Student: The target is a TlpA disulfide reductase family protein from Xanthocytophaga flavus, possibly just one domain of it: MAPDFVQSDTAGRQVHLSDFKGKYVLVDFWASWCSPCRQESPYLVKAYQQFKNKNFTILSISLDKNATNWQKAITADKLTWTHVSDLNFWKNAVAVQYSVDSIPFNLLLDPAGKIIALNLRTDAIEETLKAVLK

The starting binder is this nanobody: QVQLQESGGGLVQAGGSLRLSCAASGRTYIISLTAWFRQTPGKEREFVAAITESDGAKLYADSVKGRLTISRGNAKNTVSLQMNVLKPDDTAVYYCAASRLAVVTDPDYWGQGTQVTVSS

A model of the two together, with the target as the first chain:
């Protein structure tokens, strides 16, 4: 089971992981300053657009320390799902809680919040969602 | 297509350690994730740990967290499970499994299993 957490979205509203119970969730760890993360953005966008209406969403946790850079990257890369951060760089509380020591990193959760896949990259994101979402 | 062979099982006293190894052969380039499961008589197989081929990301069952470590083995196409502070409850047949996707549920390939017995 994935541990629950809370962080603020770009508007300052608190978002809990448990708010997403009942959906498949790709929990994504990234940052605007992370070049490999930015290279993954098109694959995440493709997967989101293809599967967002099939009981699936993405929850991205940013290891940014600058809110402006964070928000500019979201807009530039067209990351139109829920984004949270505490703007603490590698000391991000969720990244510490989940022992994330490198990014990009992700976990796929089922509707009960159980981890069913980890660290999907590039085409594997779409391929895995096709297999899992039936 | 893919064959998995476990090794390193045996009898050990409680509190002791064992290192299990899983060697993959065949079309090993299709493997995205390697995992360990275990099964005691009369029970369902239970997930123990997994590691991804892409970057070595790891996942552990809560029951083994902090005591068991999955890693790449020293030999090519091997994955190891280091088992420390073993308890009688860890007695089981340990299976290596592999999946073409980085999914921890319903693996595509299974090994034959290796017995681990922890005496009190």

Where do they meet?

Tutor: At a site comprising the target's strand residues F105, L107 and I116 to L118, loop residues K114, I115 and N119 to R121, and helix residues E127, T128 and A131. The nanobody approaches mainly with CDR2 and CDR3, and is numbered sequentially rather than by an antibody scheme. Every structure and change in binding here is predicted, not measured.

Student: What about T to I at position 52 with A to S at position 102? In the binder, T52 of CDR2 rests against target L118, and A102 of CDR3 pairs with it backbone to backbone.

Tutor: Predicted affinity falls sharply, and the mutant has no reliable pose. Isoleucine may crowd L118, or serine may bury an unpaired hydroxyl, but their effects can't be separated.

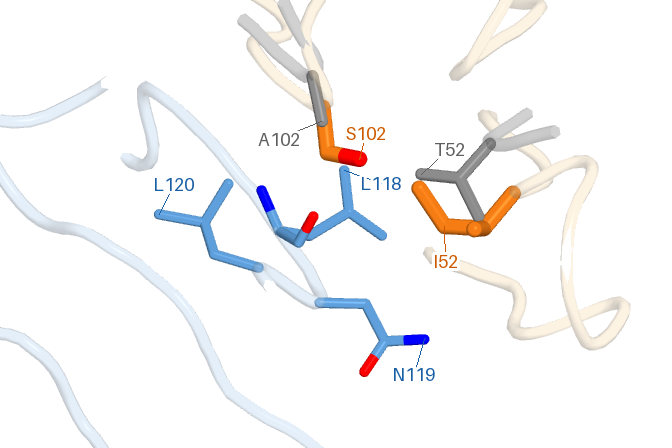
T to I at position 52 and A to S at position 102 beside target L118 to L120, with old side chains gray, new ones orange and the target blue. The close-ups each come from a single predicted structure, whose polar contacts are dashed; the text goes by what most predictions agree on, which may be fewer bonds.

Student: And only T to S at position 52, against that same leucine?

Tutor: Predicted affinity falls, and the pose is uncertain. Serine keeps the hydroxyl but lacks threonine's methyl group, which probably helps cover target L118.

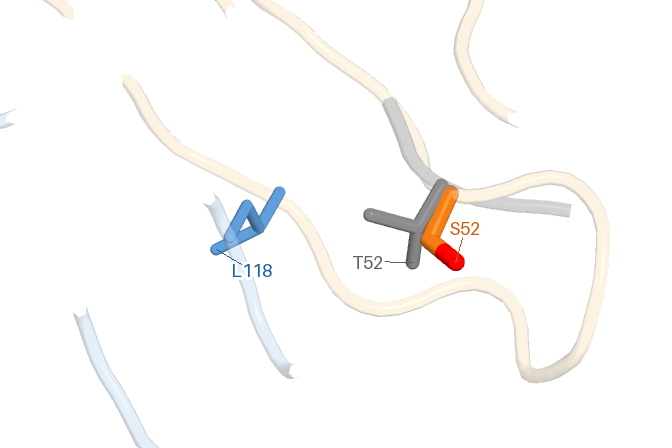
T to S at position 52, with target L118.

Student: Next come S to Y at position 54, L to I at position 59 and L to F at position 101. S54 grazes target N119, L59 lies against target I115 and L118, and L101 against target E127.

Tutor: Together they lower predicted affinity, leaving no dependable pose. Added aromatic bulk or isoleucine's different branching could spoil the fit.

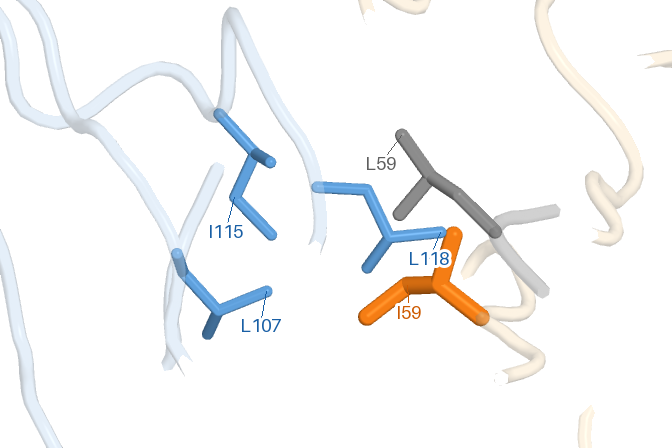
L to I at position 59, with target L107, I115 and L118.

Student: V104 in CDR3 nestles against target I116 and hydrogen bonds with it through the backbone. What does V to E at position 104 do?

Tutor: It brings a steep fall in predicted affinity. No convincing pose emerges, but a charge beside a hydrophobic strand residue would likely be costly to strip of water.

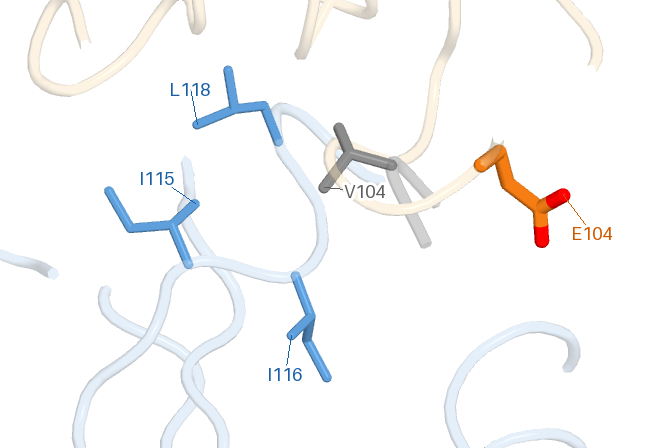
V to E at position 104, with target I115, I116 and L118.

Student: How about L to K at position 101, which touches target E127, with V to P at position 104, the partner of target I116?

Tutor: Predicted affinity falls a long way, and the binder can't be placed with confidence. Proline has no backbone NH and could disrupt the strand pairing, though lysine may share the blame.

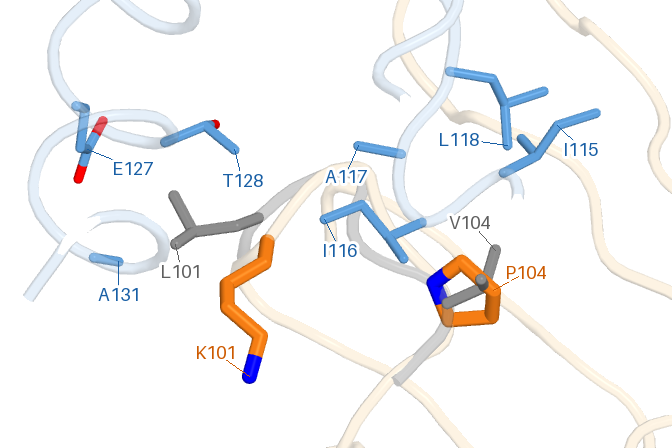
L to K at position 101 and V to P at position 104, overlaid on the earlier pose, with target I115 to L118, E127, T128 and A131.

Student: What of A to R at position 102, where alanine offers the backbone bond to target L118?

Tutor: Predicted affinity rises greatly, and this becomes the working design. R102 keeps that bond, adds another to the backbone of target N119 and lies along target L120. The longer side chain apparently reaches surface that alanine leaves unused.

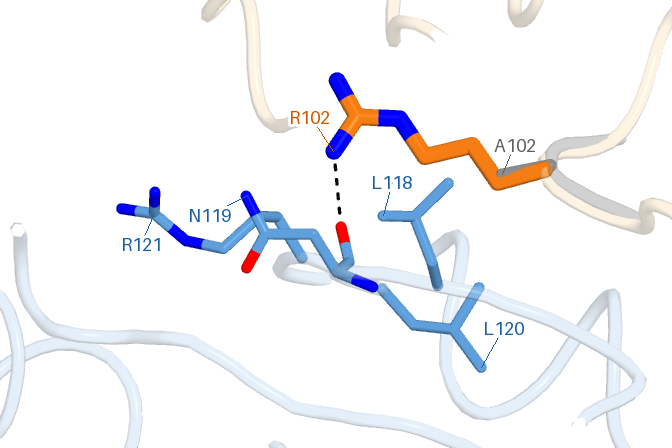
A to R at position 102, with target L118 to R121.

Student: Now D to Y at position 55 with V to I at position 104? D55 in CDR2 hydrogen bonds to target N119, and V104 still sits on target I116.

Tutor: The pair makes predicted affinity fall. Y55 trades the N119 bond for contact with target R121, while I104 holds I116 and also reaches target I115. The lost bond may outweigh the extra packing.

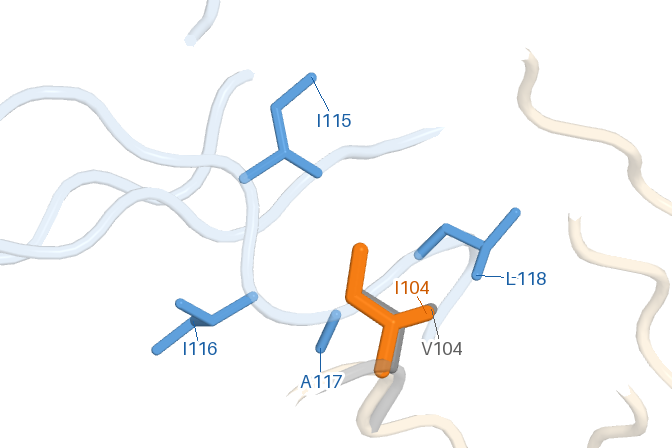
V to I at position 104, with target I115 to L118.

Student: And D to Y at position 55 alone, starting from the aspartate bonded to target N119?

Tutor: Here predicted affinity falls heavily. Tyrosine again leans on target R121, which seems a poor exchange in this setting. The milder fall with I104 present suggests that isoleucine helps.

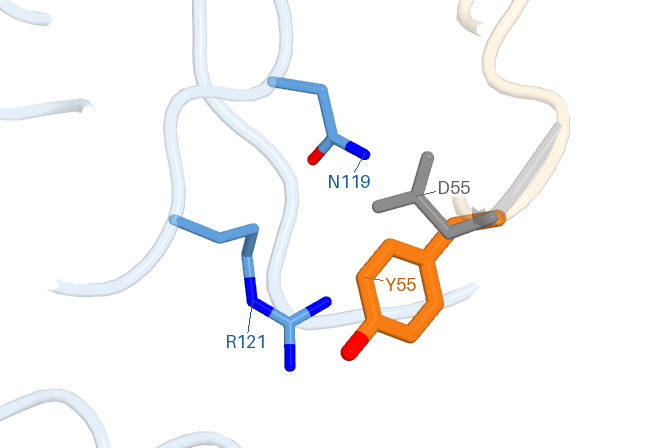
D to Y at position 55, with target N119 and R121.

Student: K58 in CDR2 only brushes target F105 and L118. What follows from K to T at position 58?

Tutor: Predicted affinity holds about steady, so the working design stays. T58 just skims L118, consistent with a peripheral position.

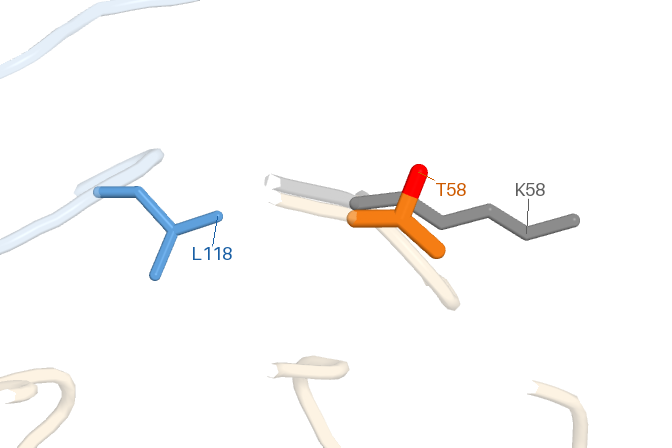
K to T at position 58, with target L118.

Student: Consider L to I at position 33, D to K at position 55 and R to F at position 102. L33 in CDR1 touches target L118, D55 bonds to N119, and R102 engages L118 through L120.

Tutor: There is a large fall in predicted affinity, with no trustworthy pose. Lysine could repel target R121, phenylalanine lacks arginine's hydrogen-bonding side chain, and isoleucine may fit L118 differently. Any of these could matter.

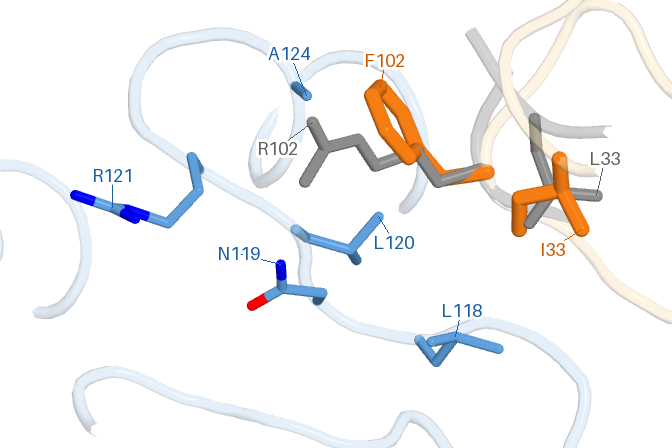
R to F at position 102 and L to I at position 33, with target L118 to R121 and A124.

Student: What if K to T at position 58, at the fringe of target F105 and L118, accompanies V to I at position 104, against target I116?

Tutor: Predicted affinity rises, and both substitutions enter the working design. T58 remains marginal, and I104 keeps the packing and backbone bond with I116. Since T58 alone is neutral, isoleucine probably supplies the gain, perhaps by filling the space better, though it shows no new partner here.

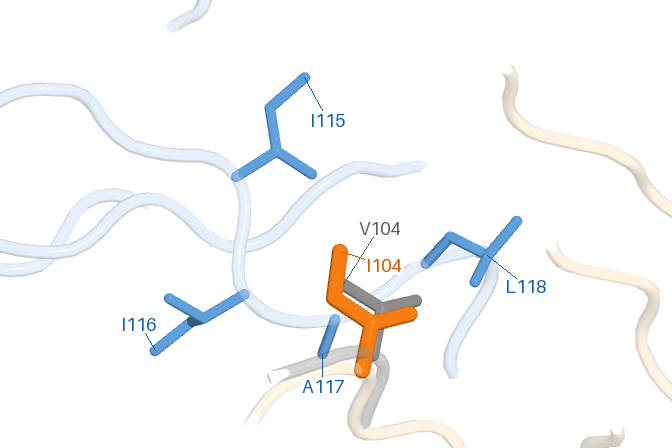
V to I at position 104, with target I115 to L118.

Student: Then S to K at position 54, D to Y at position 55 and R to P at position 102? S54 has no lasting contact, D55 bonds to target N119, and R102 bonds to the backbones of target L118 and N119.

Tutor: Predicted affinity rises, so the working design takes all three. K54 makes no stable contact, and Y55 rests on target R121. P102 loses the N119 bond but lies against target L120 and keeps the L118 bond, necessarily through its carbonyl. Binder A57 also gains contact with target F105. Proline may steady CDR3 in a useful shape, but no substitution is isolated here. Tyrosine's earlier cost suggests that its value depends on the surrounding residues.

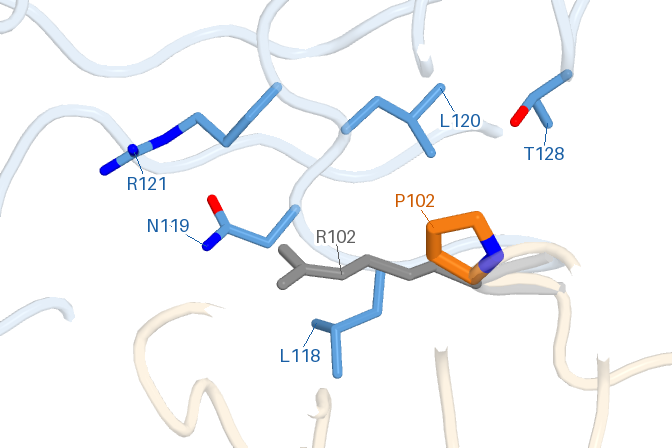
R to P at position 102, with target L118 to R121 and T128.

Student: Y55 now lies on target R121, and R100 in CDR3 forms a salt bridge with target E127. What about Y to W at position 55 with R to F at position 100?

Tutor: That combination lowers predicted affinity. W55 still meets R121, but F100 finds no consistent partner, and binder L59 loses touch with target L118. The missing salt bridge is a plausible cause, though tryptophan may contribute.

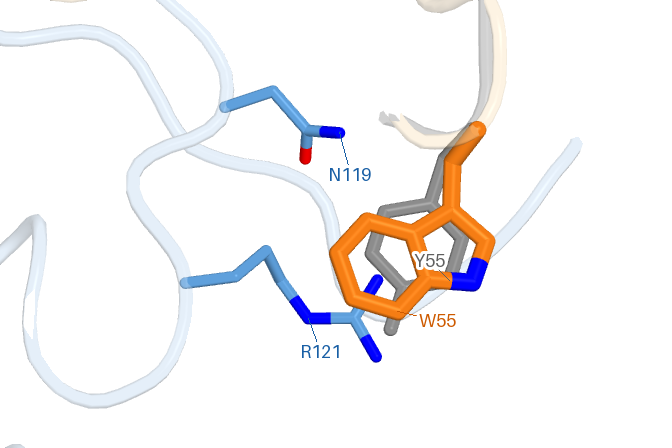
Y to W at position 55, with target N119 and R121.

Student: And L to T at position 33, which covers target L118, with L to K at position 101, beside target E127?

Tutor: Predicted affinity falls substantially. T33 hardly reaches L118, and K101 merely grazes target A131 without pairing with E127. Binder L59 picks up target L107, and binder K65 bonds to the backbone of target Q97, but these seemingly can't replace the leucines' packing.

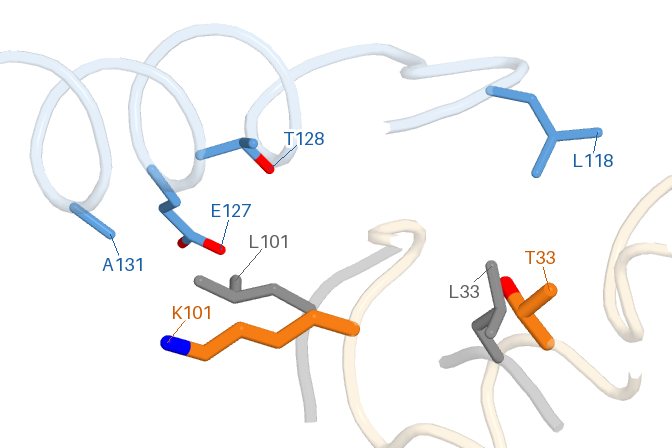
L to K at position 101 and L to T at position 33, with target L118, E127, T128 and A131.

Student: What about L to T at position 33 with Y to R at position 55, where the old residues touch target L118 and R121 respectively?

Tutor: The fall in predicted affinity is large. Both T33 and binder L59 lose contact with L118, and R55 puts a positive charge near R121. Lost hydrophobic cover and repulsion probably both count.

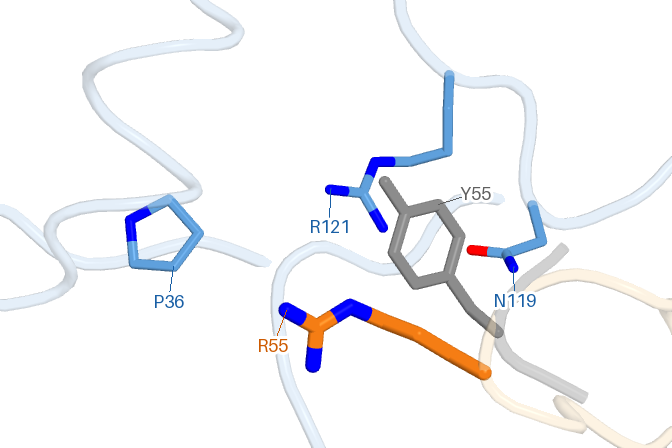
Y to R at position 55, with target P36, N119 and R121.

Student: Which design comes out best overall?

Tutor: The working design carrying K54, Y55, T58, P102 and I104. Its modelled interface is confident, and its predicted affinity is far above the start: QVQLQESGGGLVQAGGSLRLSCAASGRTYIISLTAWFRQTPGKEREFVAAITEKYGATLYADSVKGRLTISRGNAKNTVSLQMNVLKPDDTAVYYCAASRLPVITDPDYWGQGTQVTVSS

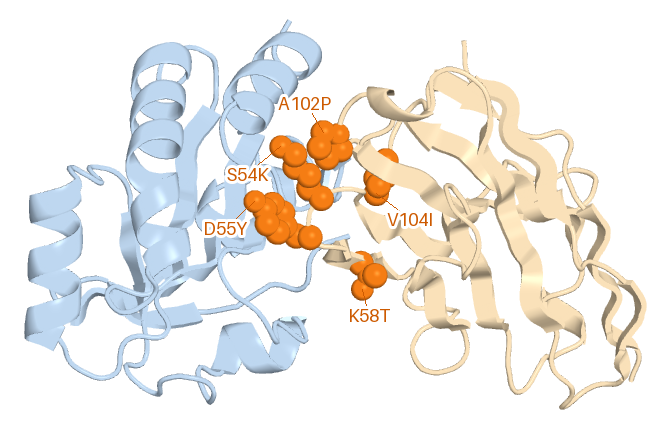
The final complex, with the target pale blue, the binder pale orange and side chains that differ from the start as orange spheres.

Student: So what does this target want from a binder?

Tutor: The predictions favor close cover of target L118 by binder L33, T52, A57 and L59, and backbone pairing of CDR3 with target I116 and L118. Position 104 suits a branched hydrophobic residue, with isoleucine apparently best among those tried. Position 102 does well with arginine, or with proline alongside K54 and Y55, and either can reach target L120. Near target E127, they favor keeping R100 for its salt bridge and L101 for packing. Position 55 takes aspartate for target N119 or, in the final setting, tyrosine for target R121, while position 58 tolerates lysine or threonine.

They disfavor serine at 52 and glutamate at 104. Judging only from combined substitutions, also avoid proline at 104, threonine at 33, lysine at 101 and a positive charge at 55.